User: The target is an HPt domain-containing protein from Acidobacteriota: MATDPDSGLRGEDPADSRLDLDVMDQLLGLDDGEVGLLEEMLGLYKEDTPGRIEAIGVALAEGDMAEMADVAHAVKGSAGTMGAPKVRAVAALLEGGGRQGKWEAPAGELLERLKAAYGESVAALEAFVAARKAG

The starting design is a 72-residue minibinder: MSRSARRLMIAIKLLFEMLENLEDDAAVEFVKKVLKRLIPKLDPEDREEVSKKYEEKLKKGDEKRKKRKAKQ

Where do they meet?

Reply: The site is mostly helical. On the target, Leu30, Leu37, Met41, Leu44, Tyr45 and Met82 provide hydrophobic surface, Asp31, Asp32, Glu34, Glu40, Glu47 and Asp48 supply negative charge, and a stretch from His73 to Thr81 lies alongside. The binder approaches with its first two helices. All structures and outcomes here come from computational prediction, with nothing measured.

User: What happens when the binder gets Asp24Ser/Ala26Asp?

Reply: Predicted affinity falls, so the starting design stays. In it, loop residue Asp24 hydrogen-bonds to target His73, while Ala26, early in helix 2, rests against His73 and Ala74. The mutant has no reliable pose. Losing the hydrogen bond or pushing a charge into a close contact could each be costly, but the two mutations cannot be judged separately.

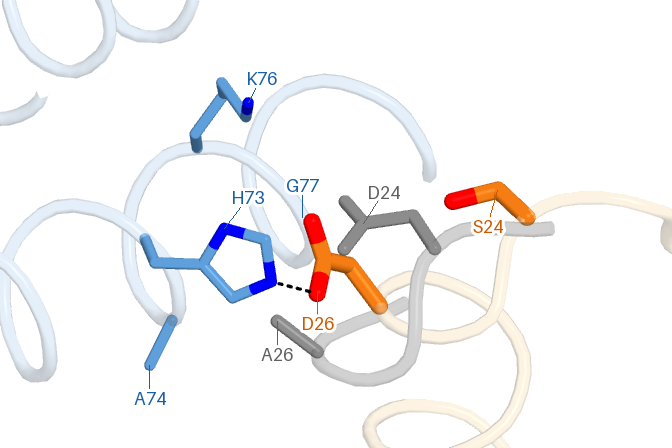
Asp24Ser/Ala26Asp near target His73, Ala74, Lys76 and Gly77, with old side chains gray, new ones orange and target residues blue. Here and below, any dashes link polar atoms that lie close in one sampled model; the text counts only contacts that most of the models share.

User: What about Met18Phe, in helix 1?

Reply: This mutant scores above the starting design and becomes the best design so far. Met18 only grazes target Thr81, whereas Phe18 settles against Gln26. The broad, rigid ring probably offers a steadier packing surface than flexible methionine.

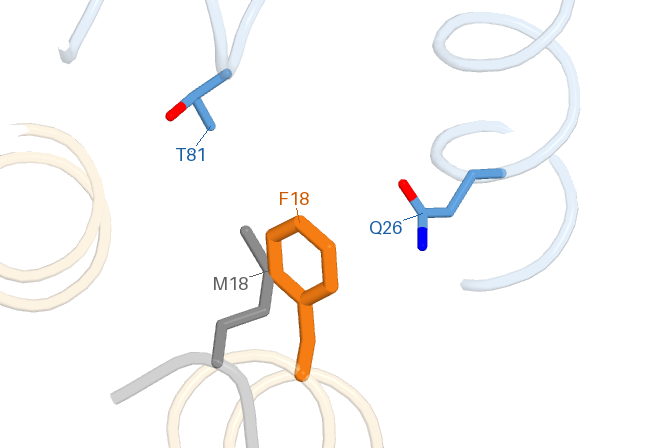
Met18Phe with target Gln26 and Thr81.

User: How does Val34Ala fare in helix 2?

Reply: Predicted affinity falls sharply, and the mutation is dropped. Val34 sits against target Met41, and with alanine the placement of the binder becomes uncertain. Trimming the branched side chain may leave a gap in the hydrophobic middle of the interface.

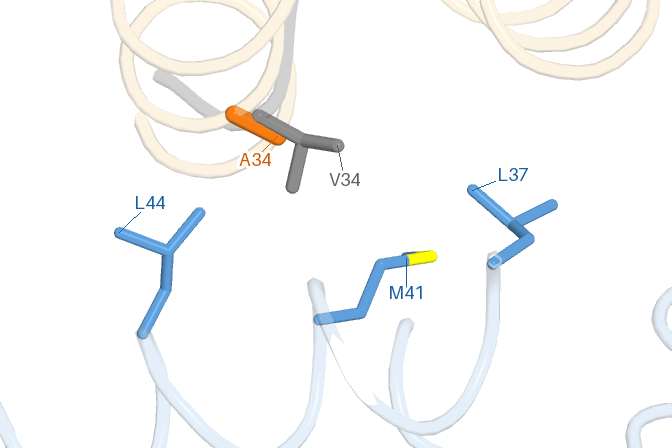
Val34Ala with target Leu37, Met41 and Leu44.

User: And Ala26Leu?

Reply: It scores far below the best design so far, so alanine stays. Ala26 lies against target His73, and the leucine mutant yields no dependable complex. The helix seems to pass too close to the target here to fit a longer side chain.

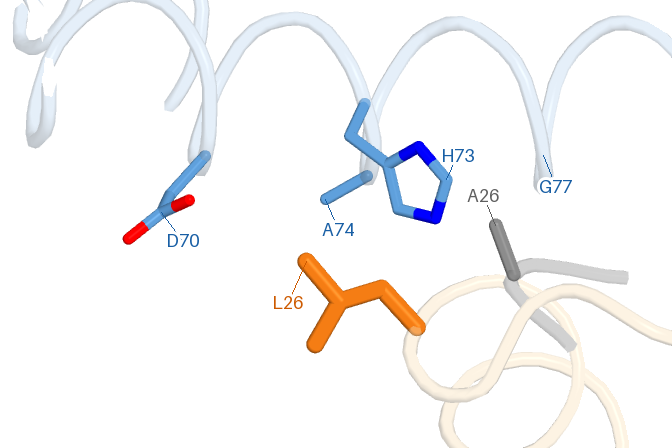
Ala26Leu with target Asp70, His73, Ala74 and Gly77.

User: What does Arg37Val do, further along helix 2?

Reply: Predicted affinity is much lower, and Arg37 is retained. The arginine forms salt bridges with target Glu40 and Glu47. Valine has neither the charge nor the reach for those, which may be why no convincing pose emerges.

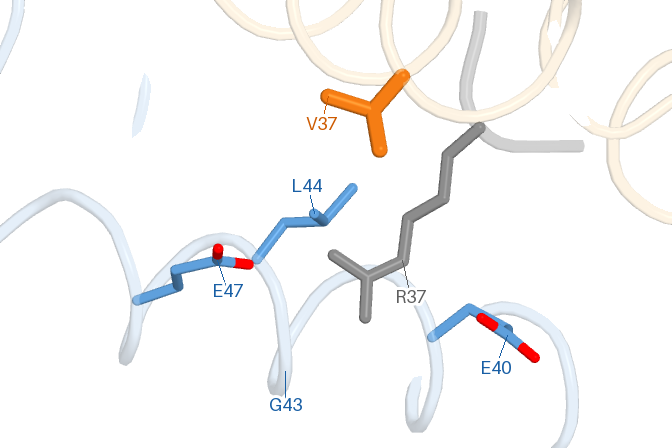
Arg37Val with target Glu40, Gly43, Leu44 and Glu47.

User: How about Phe18Val/Asp25Leu?

Reply: The pair scores well below the best design so far and is set aside. In that design Phe18 leans on target Gln26, and it is Asp25, at the start of helix 2, that hydrogen-bonds to His73. Valine shortens the first side chain and leucine cannot make the hydrogen bond. The mutant's pose is unresolved, and either change could be responsible.

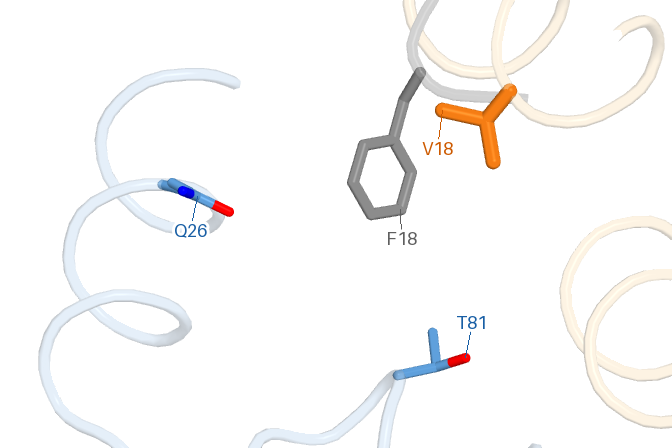
The Phe18Val part of the mutant, with target Gln26 and Thr81.

User: What comes of Ala27Gly, in helix 2?

Reply: Predicted affinity is essentially unchanged, and alanine remains. Both residues merely brush target Gly77 and Thr81, so the methyl group appears to add little.

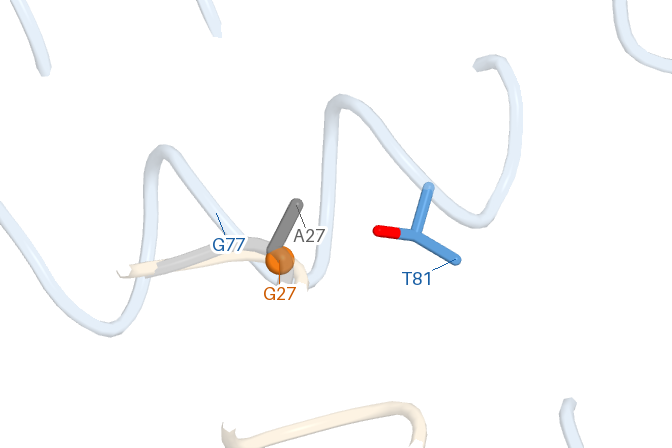
Ala27Gly with target Gly77 and Thr81.

User: And Asp25Ser?

Reply: Predicted affinity falls, leaving Asp25 in place. Serine still hydrogen-bonds to target His73, so the contacts alone do not explain the drop. A charged carboxylate may be the better partner for histidine, or may stabilize the start of the helix.

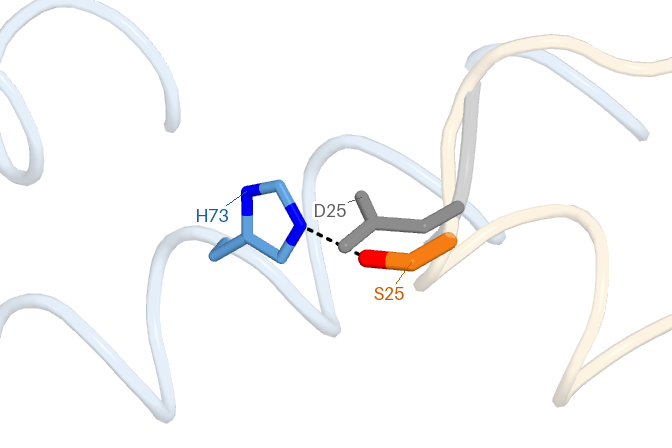
Asp25Ser with target His73.

User: What is the result for Ala26Phe?

Reply: It scores far below the best design so far and is discarded. Where alanine fits against target His73, phenylalanine leaves the binder without a trustworthy pose. As with leucine, crowding against the target helix is the likely cause.

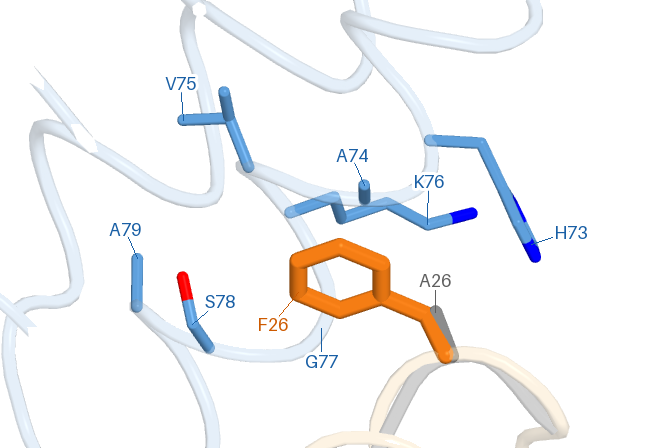
Ala26Phe overlaid on the earlier design's pose, with the target stretch from His73 to Ala79.

User: What about Asp24Arg/Val34Met?

Reply: Predicted affinity drops steeply, and neither mutation is kept. In the best design so far, Asp24 only skims target His73, Lys76 and Gly77, and Val34 meets Met41. The mutant cannot be placed with confidence. Arginine might be repelled by Lys76, or methionine might be too long for valine's space, but this pair cannot tell us which.

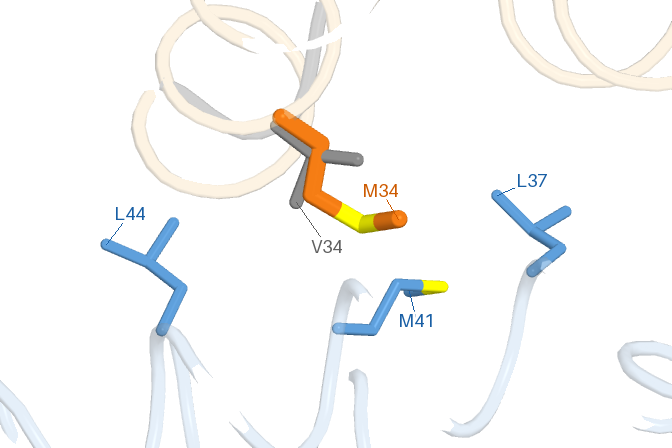
The Val34Met part of the mutant overlaid on the earlier design's pose, with target Leu37, Met41 and Leu44.

User: How does Ala11Thr do, in helix 1?

Reply: Predicted affinity rises sharply, making this the best design so far. Ala11 makes only glancing contact with target Leu30, Asp31 and Leu37. Thr11 hydrogen-bonds to Asp31 and to the backbone of Leu30, and also presses against Leu37. Threonine seems well matched to this boundary between polar and hydrophobic surface, with a hydroxyl for one side and a methyl for the other.

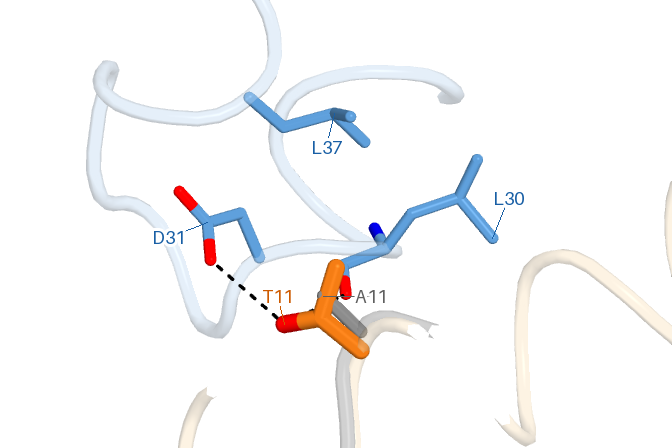
Ala11Thr with target Leu30, Asp31 and Leu37.

User: And Lys41Phe, in helix 2?

Reply: The mutant scores below the best design so far, so lysine stays. Lys41 forms a salt bridge with target Glu40, while Phe41 finds no lasting contact. The ring apparently gives up a charge pair and gains no packing in return.

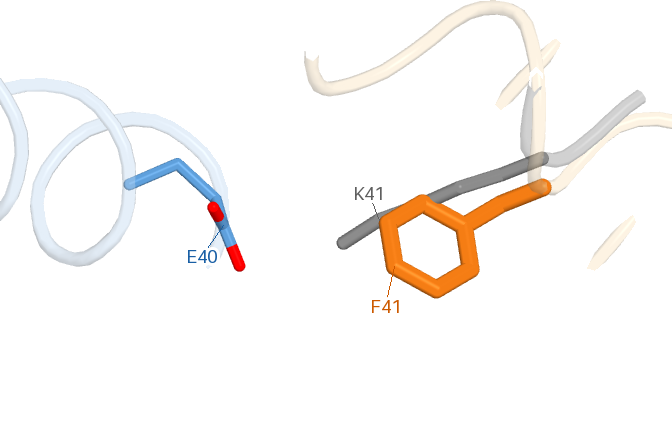
Lys41Phe with target Glu40.

User: What happens with Val34Leu/Lys41Arg?

Reply: Predicted affinity is far lower, and both mutations are dropped. Leu34 keeps valine's contact with target Met41 and adds Glu40, and Arg41 preserves lysine's salt bridge to Glu40. Elsewhere, however, binder Thr11 loses its hydrogen bond to Asp31, and binder Arg37 its salt bridge to Glu40. The larger side chains may shift the binder, though neither can be singled out. Even conservative mutations can disturb contacts some distance away.

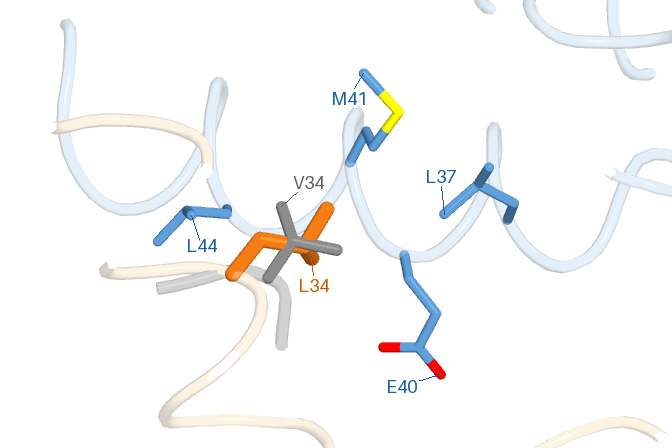
The Val34Leu part of the mutant, with target Leu37, Glu40, Met41 and Leu44.

User: How about Leu14Arg/Lys53Ile, in helices 1 and 3?

Reply: Predicted affinity is higher, and both are carried into the best design so far. Leu14 rests on target Leu30. Arg14 keeps that packing while adding a hydrogen bond to the Leu30 backbone and a salt bridge to Asp32, a natural use of its long hydrocarbon stem and charged tip. Position 53 has no stable target contact with either residue. The new contacts point toward Arg14, but without a single mutant the credit belongs to the pair.

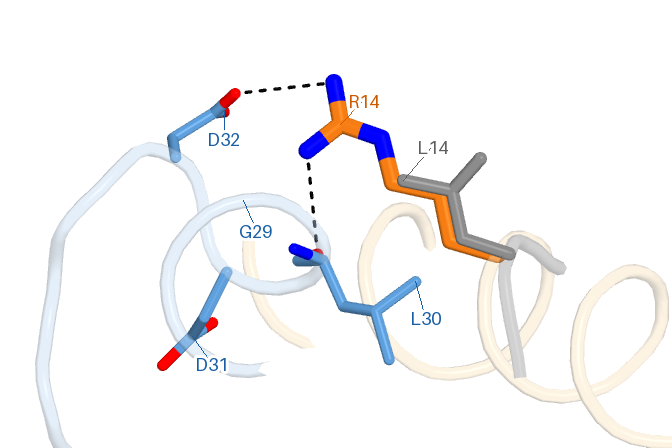
The Leu14Arg part of the mutant, with target Gly29, Leu30, Asp31 and Asp32.

User: What does Asp62Glu do, in helix 3?

Reply: It scores about level with the best design so far and is not adopted. Neither residue engages the target consistently, and the charge is the same, which fits the lack of change.

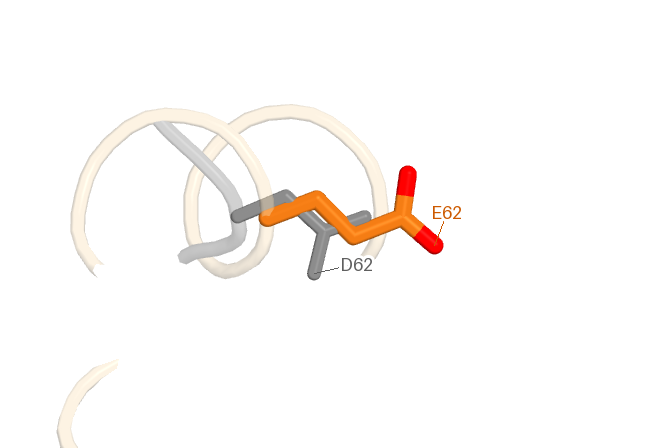
Asp62Glu, with no target residue near enough to be drawn.

User: And Ala26Val/Arg37Ala?

Reply: Predicted affinity falls a long way, so the best design so far stands. Val26 extends alanine's contact with target His73 to Ala74 and Gly77. Ala37 loses arginine's salt bridges to Glu40 and Glu47, and its packing against Leu44 dwindles to a light touch. Binder Lys33 gains packing against Asp48, and binder Val34 against Leu44, without making up the difference. The lost charge pairs and the added bulk at 26 both echo earlier single mutants, so either could contribute.

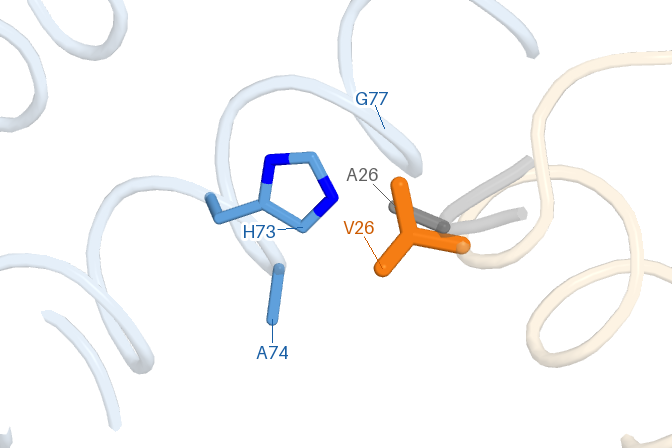
The Ala26Val part of the mutant, with target His73, Ala74 and Gly77.

User: Which design comes out best overall?

Reply: The one carrying Ala11Thr/Leu14Arg/Met18Phe/Lys53Ile. Its predicted affinity is far higher than that of the starting design, and its interface is modelled with confidence.

Its sequence is: MSRSARRLMITIKRLFEFLENLEDDAAVEFVKKVLKRLIPKLDPEDREEVSKIYEEKLKKGDEKRKKRKAKQ

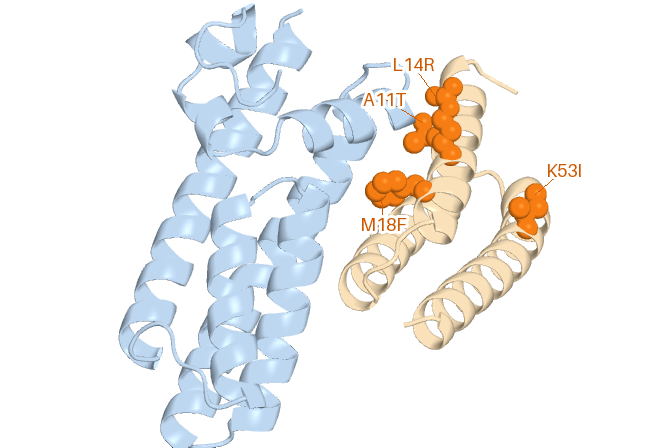
The whole final complex, with the target pale blue, the binder pale orange and side chains that differ from the start as orange spheres.

User: So what does this target want from a binder?

Reply: The predictions favor a hydrophobic center flanked by polar and positively charged side chains. In helix 2, binder Phe30 lies against target Met41, Leu44, Tyr45, Ser78, Thr81 and Met82, although no mutant tests it. Beside it, position 34 does best as valine against Met41. Binder Arg37 and Lys41 supply long, positive side chains for Glu40 and, in arginine's case, Glu47, while the untested Lys33 pairs with Asp48. Near target His73, the preference is for aspartate at 25 and a small alanine at 26.

In helix 1, the predictions favor side chains that combine packing with polar contacts: threonine at 11 for target Leu30, Asp31 and Leu37, and probably arginine at 14 for Leu30 and Asp32, near the salt bridge that binder Arg7 makes to Asp32. An aromatic ring at 18 covers target Gln26 and Leu30.

They disfavor added bulk at binder position 26, removing the charge at 25, 37 or 41, and shrinking Val34. Enlarging Val34 also looks risky, though it appears only alongside other mutations.